The target is a transposase IS200-like domain-containing protein from Gammaproteobacteria. Its site spans helices, strands and loops, with hydrophobic side chains set among many lysines and arginines.

Target sequence: MTNIRRYPANNQPIFITAVCYRRKPILAGASEKELLLSVMREVKANITFRMLAYAVLDDHFHWLILPEPDNDFSGIVQSVKLRFTHRWKREHNANQPVTLWQRRFWDHLIRDTDDLHRHMDYIHYNPVKHRLVSDPAAYPWSSFLAHQAKGRYPKGWGVQQAPDSIKALNFE

The binder is an antibody Fv, starting from: VH: EVQLVQSGAEVKKPGSSVKVSCKASGYTFTNYPMHWVRQAPGQGLEWIGEINTKRGKTNYNQKFKDRATLTVDKSTSTAYMELSSLRSEDTAVYYCARGGEENTDFVYDAIWGQGTLVTVSS VL: DIQMTQSPSSVSASVGDRVTITCKASSGIIFLFAWYQQKPGKSPKLLIYAKKLRQSGVPSRFSDSGSGTDFTLTISSLQPEDFATYFCQQDQNYPYTFGGGTKVEIK

Predicted structure:
């Protein structure tokens, strides 16, 4: 847990970055990315929260979530890390202790609507920023296509250059 | 095609209960939560509550917590809203509405049931 | 509970007119906010979510603006199919709450 959390009378969206131990690319394979998404769905089925946006990179993931009031979002992140590690060990026949994740994660309470959209755009452009694809629409392990289908992103968004709103940003 | 089809209109006496059904088709029922909203004649919309269709976890508007019960039947892909101790002010059209997709809950989908008129009169 | 106060309650307008509808939250900073259209005898239809997400198939003449507690829906050039009732909603804090509605009527 990186900061003391306060939930005002209104919920706030929160941006989260969780990083693999020593930035090892544990998530580089398609099977590991699919495993993490499966774990995310499992945790979401057990703990109520809203997933507003996500991206799974080779050595980290980003979320933009809205937890329930008084819910400890650190517990949500911990559940994903633990369940992923247990299933990863099983699939790799690892019978010794392993550390796959950094213990701490980065979080940012969203301040206003412009801040919300900047973080969402950062998440959706992140696979291009990390040179995994040249077009956000070509990356299967993010929420980009879901948001594009709902009208947020025009065709060609993020293809030729970083959007001005996120060019200088680094939330990882 | 994605559809939510609700049960037909009902006329009830004060003090009784009503149970409205909402049958889903064209998608995986357990991948989306279900919301219930009502609209009194000539009035705005009022959120009653939501149910996680996979786990059955409910969240209610406090106004309805003691009288509303949301349930699901996964085998028939049907959600139910029961309202007890009916009063004349419960006369409204009751809607079911599908929540956001399992991975991304940013918006409600544009899928609402057709509505069920419940009339409470002596 | 967060009350959403919507104004005006009705407006009479002609085809081609610019129509502006406002919605004010009683407290808090609202990040997750929606506009709905409802025609008589029909269920509500989502138009715009999270200020800038316009649903697929919604014409570009519908736009929203605002921040904090004050939000506006604008129809830049009213069309015959736009005569309906419009509602705002916050879906951030339980209970989710709607505005009282604005009926847009033909003049």
């Amino acid at each position: 847990m990186t900061n003391i959390r306060r939930y005002p009378a209104n919920n706030q969206p929160i941006f989260i970055t969780a990083v693999c131990y020593r930035r090892k690319p544990i998530l580089a394979g398609a099977s590991e990315k699919e495993l993490l998404l499966s774990v995310m769905r499992e945790v979401k089925a057990n703990i109520t929260f809203r997933m507003l946006a996500y991206a799974v990179l080779d050595d980290h993931f980003h979320w933009l979530i809205l937890p329930e009031p008084d819910n400890d979002f650190s517990g949500i992140v911990q559940s994903v890390k633990l369940r992923f590690t247990h299933r990863w060990k099983r699939e790799h026949n690892a019978n010794q202790p392993v550390t796959l994740w950094q213990r701490r994660f980065w979080d940012h309470l969203i301040r206003d609507t412009d801040d919300l959209h900047r973080h969402m755009d950062y998440i959706h452009y992140n696979p291009v920023k990390h040179r995994l694809v040249s077009d956000p629409a070509a990356y299967p392990w993010s929420s980009f296509l879901a948001h594009q289908a709902k009208g947020r992103y025009p065709k060609g968004w993020g293809v030729q250059q970083a959007p001005d709103s996120i060019k200088a940003l680094n939330f990882e | 095609e994605v559809q939510l089809v609700q049960s037909g209109a009902e006329v009830k006496k004060p003090g009784s209960s009503v149970k409205v059904s909402c049958k889903a088709s064209g998608y995986t029922f357990t991948n989306y939560p279900m919301h219930w909203v009502r609209q009194a004649p000539g009035q705005g919309l009022e959120w009653i509550g939501e149910i996680n269709t996979k786990r059955g976890k409910t969240n209610y508007n406090q106004k309805f917590k003691d009288r509303a019960t949301l349930t699901v039947d996964k085998s028939t892909s049907t959600a139910y809203m029961e309202l007890s101790s009916l009063r004349s002010e419960d006369t409204a059209v009751y809607y079911c509405a599908r929540g956001g997709e399992e991975n991304t809950d940013f918006v409600y989908d544009a899928i609402w049931g057709q509505g069920t008129l419940v009339t409470v009169s002596s | 509970d967060i009350q959403m106060t919507q104004s005006p309650s009705s407006v009479s307008a002609s085809v081609g007119d610019r129509v502006t509808i406002t919605c004010k939250a009683s407290s808090g900073i609202i990040f997750l906010f929606a506009w709905y259209q409802q025609k008589p005898g029909k269920s509500p239809k989502l138009l715009i979510y999270a200020k800038k997400l316009r649903q697929s198939g919604v014409p570009s003449r519908f736009s929203d603006s605002g921040s904090g507690t004050d939000f506006t829906l604008t129809i830049s050039s009213l069309q015959p199919e736009d005569f309906a009732t419009y509602f705002c909603q916050q879906d951030q804090n339980y209970p989710y709450t709607f505005g009282g509605g604005t009926k847009v009527e033909i003049k």

Numbering runs sequentially along each chain. Binder residues carry a VH or VL label, and unlabelled residues belong to the target. Every structure and binding change here is a computational prediction rather than a measurement.

At the start, CDR-H3 lays VH F106 against L52, L116, M120 and H147, while VH D105 and VL D91 form salt bridges with K44 and R50, respectively. Each variant is built on and compared with the best so far, the working design.

Problem: In CDR-L2, VL K51 rests against T113 and VL K52 against H117. What do VL K51->F and VL K52->Q do together?

Solution: They give a large predicted gain, and both enter the working design. The binder shifts: VL F51 makes a backbone hydrogen bond to R152, VL Q52 grazes K150, and VH N52 bonds to T48. Shedding two positive charges may suit this basic surface, but neither edit can be credited alone.

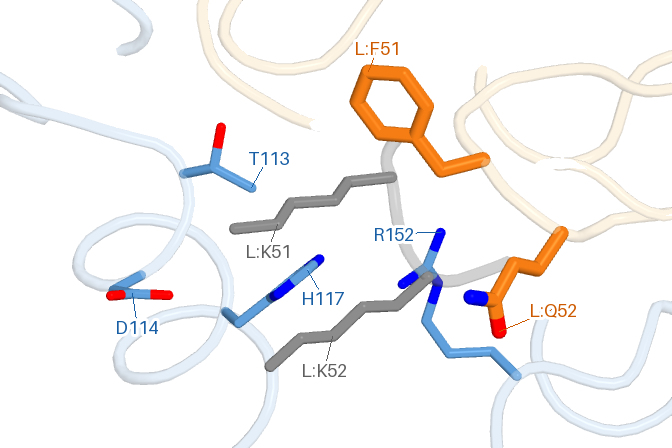
VL K51->F and VL K52->Q near T113, H117 and R152, with old side chains gray, new ones orange and target residues blue. Throughout, dashed lines are the polar contacts of just the one model drawn; a bond that most other predictions lack is treated as absent in the text.

Problem: VL F51 bonds to R152, and nearby VL L53 lies against K150 and R152. How do VL F51->K and VL L53->Y fare?

Solution: The predicted loss is large, so the working design stands. VL K51 only brushes T113, while VL Y53 adds H147 to the leucine's contacts. CDR-H2 loses contacts with N46, which may account for part of the cost.

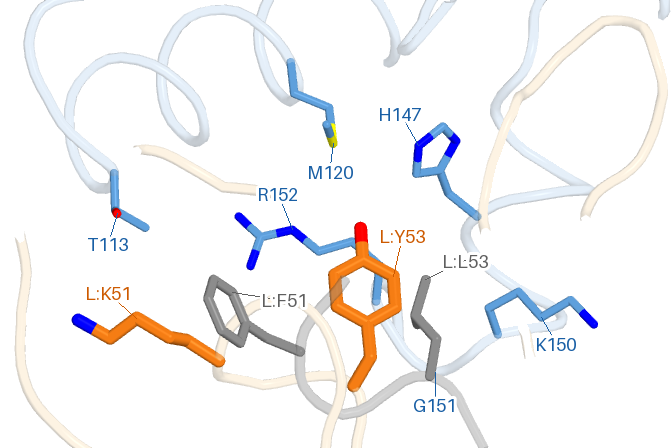
VL L53->Y and VL F51->K beside T113, H147, K150 and R152.

Problem: In CDR-H2, VH K54 touches A45 and N46, and VH R55 hydrogen-bonds to N46. VH F106 sits against L52 and H147. What follows from VH K54->Y, VH R55->N and VH F106->Y?

Solution: Predicted binding is essentially unchanged, and none is kept. VH Y54 holds the same neighbors, VH N55 bonds to the N46 backbone, and VH Y106 adds hydrogen bonds to R50, L52 and H147. New polar bonds may only repay the cost of displacing water.

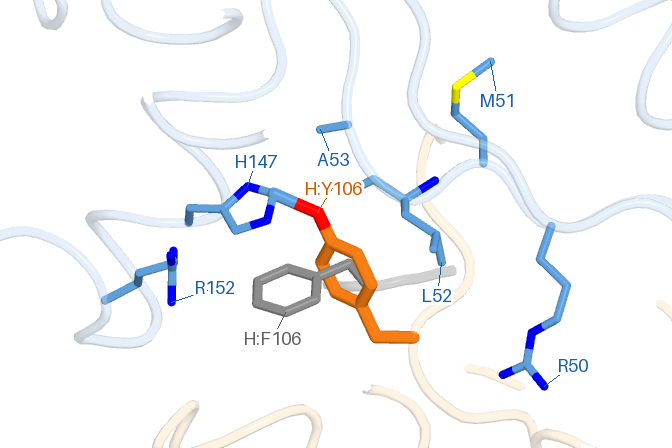
VH F106->Y among R50, L52 and H147.

Problem: VH F106 touches L52 and H147, VL L53 touches K150 and R152, and VL S27 in CDR-L1 has no lasting contact. What about VH F106->Y, VL S27->Q and VL L53->Y?

Solution: This variant shows a predicted loss and is set aside. VH Y106 adds A146, VL Y53 hydrogen-bonds to H147, and VL Q27 stays unengaged. Two other VL residues let go of R152, possibly outweighing the additions.

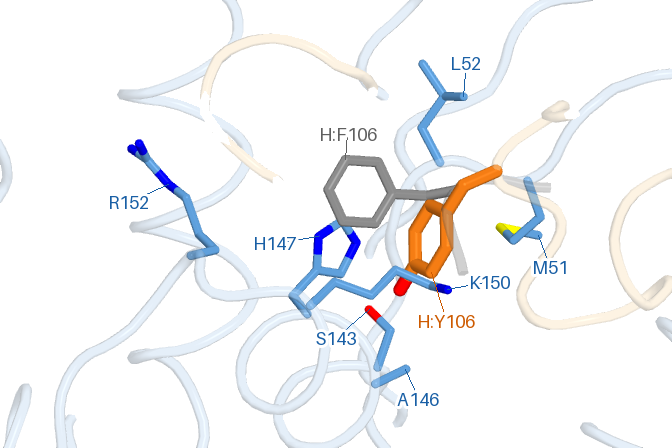
VH F106->Y with L52, A146 and H147.

Problem: VH D105 currently has no stable partner, while VH F106 meets L52 and H147. What happens with VH D105->L and VH F106->Y?

Solution: A large predicted loss rules the pair out. VH L105 reaches M51, but VH Y106 leaves L52, touching A146 and H147. Removing an acidic side chain near K44 and R50 may hurt, though that edit is not isolated.

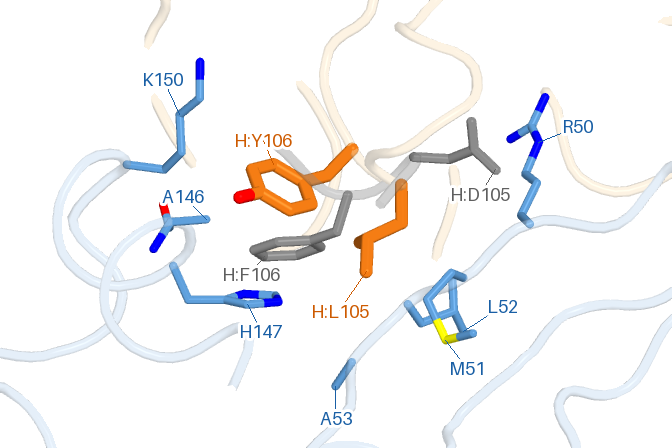
VH D105->L and VH F106->Y near M51, L52, A146 and H147.

Problem: VH E102 in CDR-H3 grazes K44, and VL F51 has its backbone bond to R152. Where do VH E102->K and VL F51->K lead?

Solution: To a predicted gain, and both are carried forward. VL K51 keeps the R152 bond, VH K102 finds no steady partner, and VH T104 now meets R41. These contacts do not readily explain the gain.

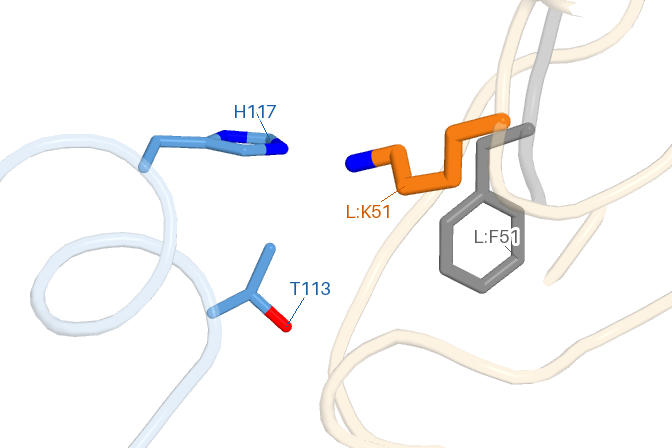
VL F51->K beside T113 and H117.

Problem: VL L53 still leans on K150 and R152. What does VL L53->Y do alone?

Solution: It brings a predicted loss, so leucine stays. The tyrosine hydrogen-bonds to H147 and keeps K150, but loses R152, as do VL F31 and VL A50. The new bond seems too little compensation for releasing that arginine.

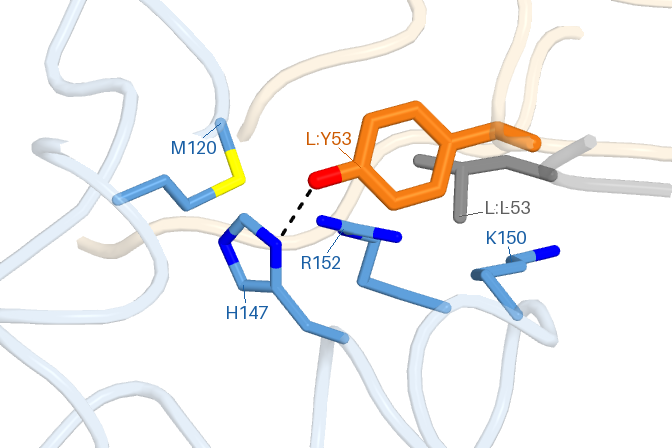
VL L53->Y among M120, H147, K150 and R152.

Problem: Given the same leucine contacts, K150 and R152, how does the polar VL L53->N compare?

Solution: The edit is dropped after a large predicted loss. Asparagine hydrogen-bonds to R152 but gives up K150, and the binder moves, breaking the bonds from VH N52 to A45 and T48. This position probably needs more nonpolar surface to lie along the long lysine and arginine side chains.

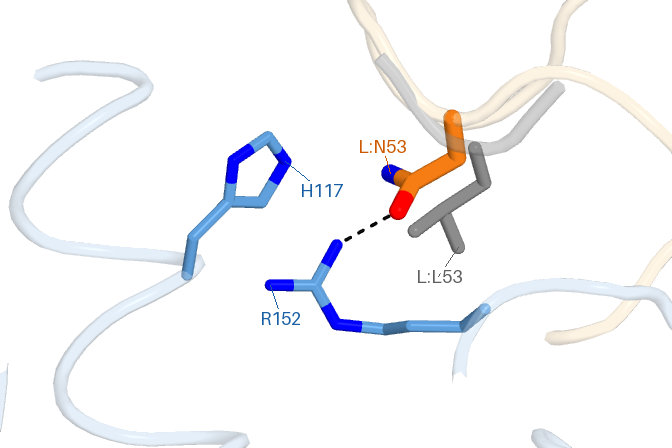
VL L53->N near H117 and R152, with the old binder overlaid on the new pose.

Problem: VH Y108 in CDR-H3 skims R50 and K150, VL Q52 skims K150 and G151, and VL L53 rests on K150 and R152. What comes of VH Y108->A, VL Q52->K and VL L53->Y?

Solution: Together they yield a predicted gain and become the working design. Neither VH A108 nor VL K52 holds a contact, but VL Y53 now bonds to H147 while retaining K150 and R152. VH E101 switches its salt bridge from R50 to K150. Removing one tyrosine may make room for the other, though the individual contributions are unresolved.

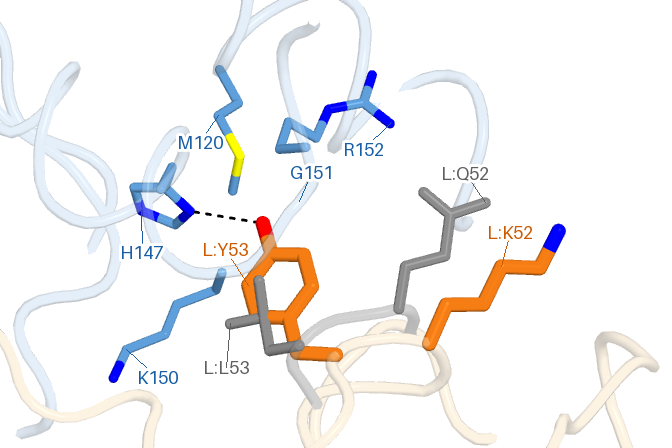
VL L53->Y and VL Q52->K with H147, K150, G151 and R152.

Problem: VH K54 touches A45 and N46, and VL F31 in CDR-L1 nestles against L52, L116 and M120. What is the effect of VH K54->Y and VL F31->I?

Solution: A large loss is predicted, and neither is kept. The binder repositions, VH Y54 disengages, and VL I31 sits on P13, D112 and L116. Isoleucine may be too short to span the hydrophobic patch, though either edit could be responsible.

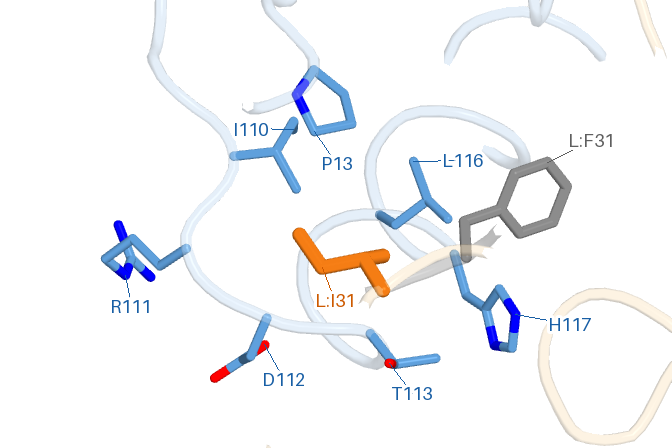
VL F31->I near P13, D112 and L116.

Problem: VH K102 lies against the like-charged R41, VH N103 hydrogen-bonds to R41 and Y54, and VL Q92 in CDR-L3 brushes N11 and L66. How do VH K102->D, VH N103->R and VL Q92->T play out?

Solution: The trio is rejected with a large predicted loss. In a shifted pose, VH D102 only grazes R41 and K44, and VL T92 touches N11. VH R103 loses both hydrogen bonds and puts its own positive charge by R41, a plausible source of the cost.

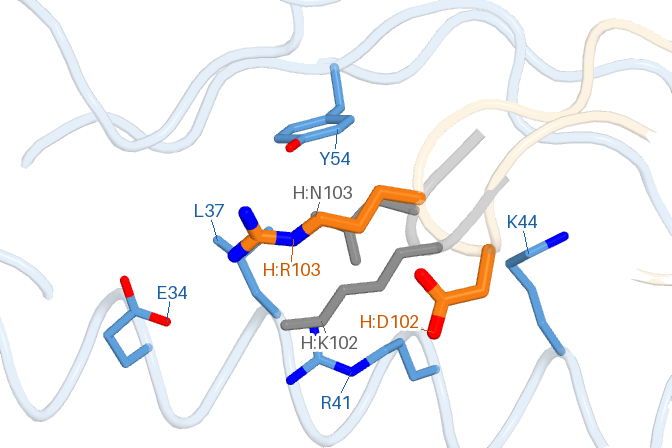
VH N103->R and VH K102->D beside R41, K44 and Y54.

Problem: VL I30 contacts Q12, P13, D112 and L116, with a backbone bond to T113, and VL F31 covers L52, L116 and M120. What do VL I30->R and VL F31->Y change?

Solution: They cause a large predicted loss and are discarded. The binder shifts, VL R30 holds only T113, and VL Y31 moves to Q12, P13 and I110 through D112. More polar side chains likely suit the hydrophobic patch poorly.

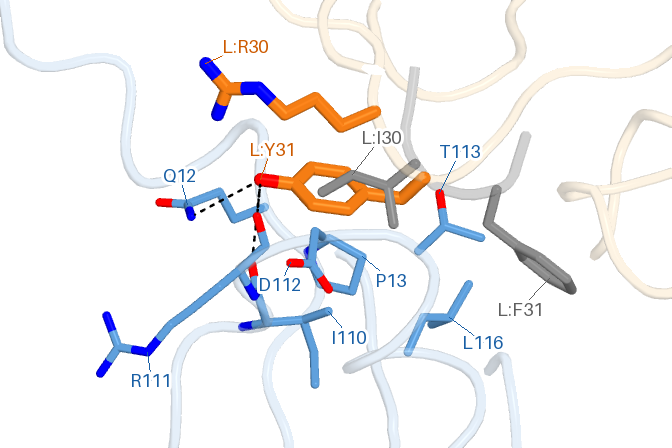
VL I30->R and VL F31->Y with Q12, P13, I110 and T113.

Problem: VH R55 bonds to N46, VH F106 contacts L52, A146, H147 and K150, and VL Q92 lightly touches N11 and L66. What about VH R55->S, VH F106->S and VL Q92->T?

Solution: The working design stays, as the predicted loss is large. With the pose altered, VH S55 just reaches A45 and VL T92 makes a backbone bond to N11. VH S106 keeps only L52, suggesting that serine is too small to bridge across to H147.

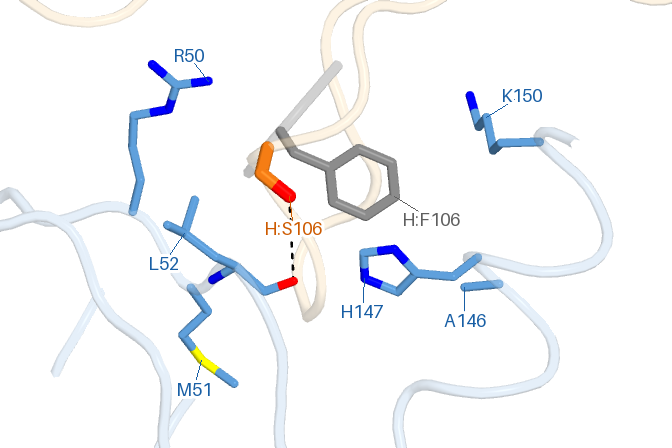
VH F106->S among L52, A146, H147 and K150.

Problem: VH K102 touches R41, VH N103 bonds to R41 and Y54, and VH T104 rests on Y54. How do VH K102->Y, VH N103->L and VH T104->W perform?

Solution: The result is a large predicted loss, and none carries forward. VH Y102 makes a backbone bond to K44, VH L103 touches M40 and R41, and VH W104 stays on Y54. Leucine cannot replace the asparagine's hydrogen bonds, and the added bulk may explain why CDR-H2 loses contacts with N46, T48 and E68.

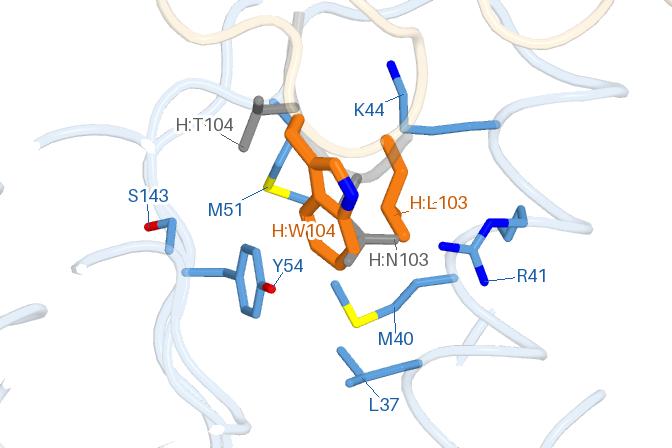
VH N103->L and VH T104->W near M40, R41 and Y54.

Problem: VH F106 sits against L52, A146, H147 and K150. What does VH F106->L do by itself?

Solution: It earns a predicted gain and joins the working design. Leucine keeps all those neighbors except A146, and VH K54 adds a hydrogen bond to N46. An aromatic ring appears unnecessary here, and a smaller hydrophobic side chain may fit more comfortably.

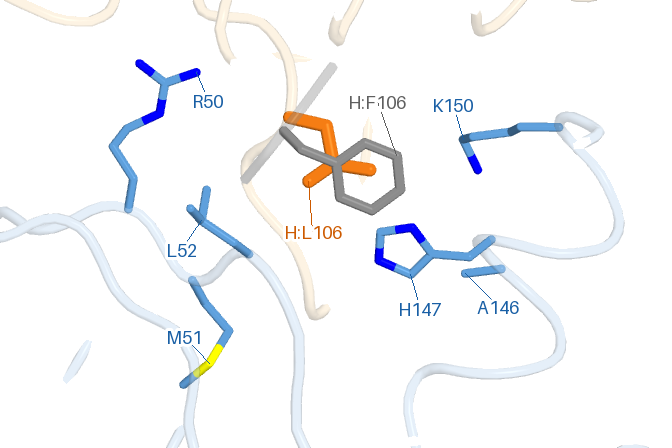
VH F106->L with L52, A146, H147 and K150.

This is the best design overall, with a confidently modelled interface and a large predicted gain over the start. Its net edits are VH E102->K, VH F106->L, VH Y108->A and VL L53->Y, since VL K51 and VL K52 have both returned.

Final sequence: VH: EVQLVQSGAEVKKPGSSVKVSCKASGYTFTNYPMHWVRQAPGQGLEWIGEINTKRGKTNYNQKFKDRATLTVDKSTSTAYMELSSLRSEDTAVYYCARGGEKNTDLVADAIWGQGTLVTVSS VL: DIQMTQSPSSVSASVGDRVTITCKASSGIIFLFAWYQQKPGKSPKLLIYAKKYRQSGVPSRFSDSGSGTDFTLTISSLQPEDFATYFCQQDQNYPYTFGGGTKVEIK

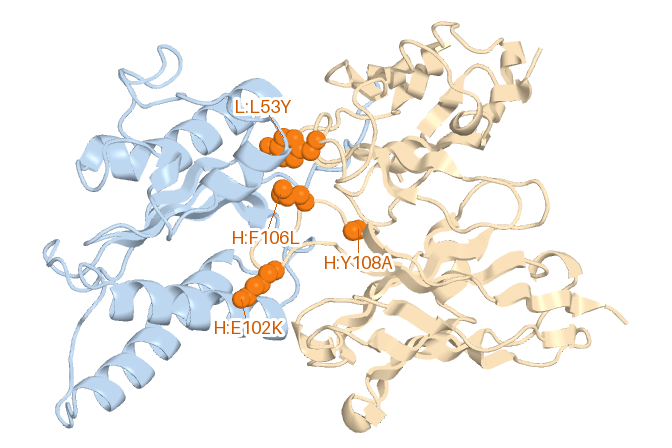
The final complex, with the target pale blue, the binder pale orange and side chains that differ from the start as orange spheres.

So what does this target want? The predictions favor a hydrophobic center: VL I30 and VL F31 over the patch formed by L52, L116 and M120, and VH L106 between L52 and H147. They favor a side chain at VL position 53 that covers both K150 and R152. Tyrosine there adds a bond to H147, but comes out ahead only alongside VH A108 and VL K52.

Around that center, the favored design supplies polar partners: VH D105 for K44, VL D91 for R50, VH E101 for K150, VH N103 for R41 and Y54, and VH N52 for A45 and T48.

The predictions disfavor asparagine at VL position 53. With less certainty, because the edits come in groups, they also argue against serine at VH position 106, bulky replacements across VH positions 102 to 105, and more polar residues at VL positions 30 and 31. Extra hydrogen bonds are no guarantee of a predicted gain, especially when existing packing is given up.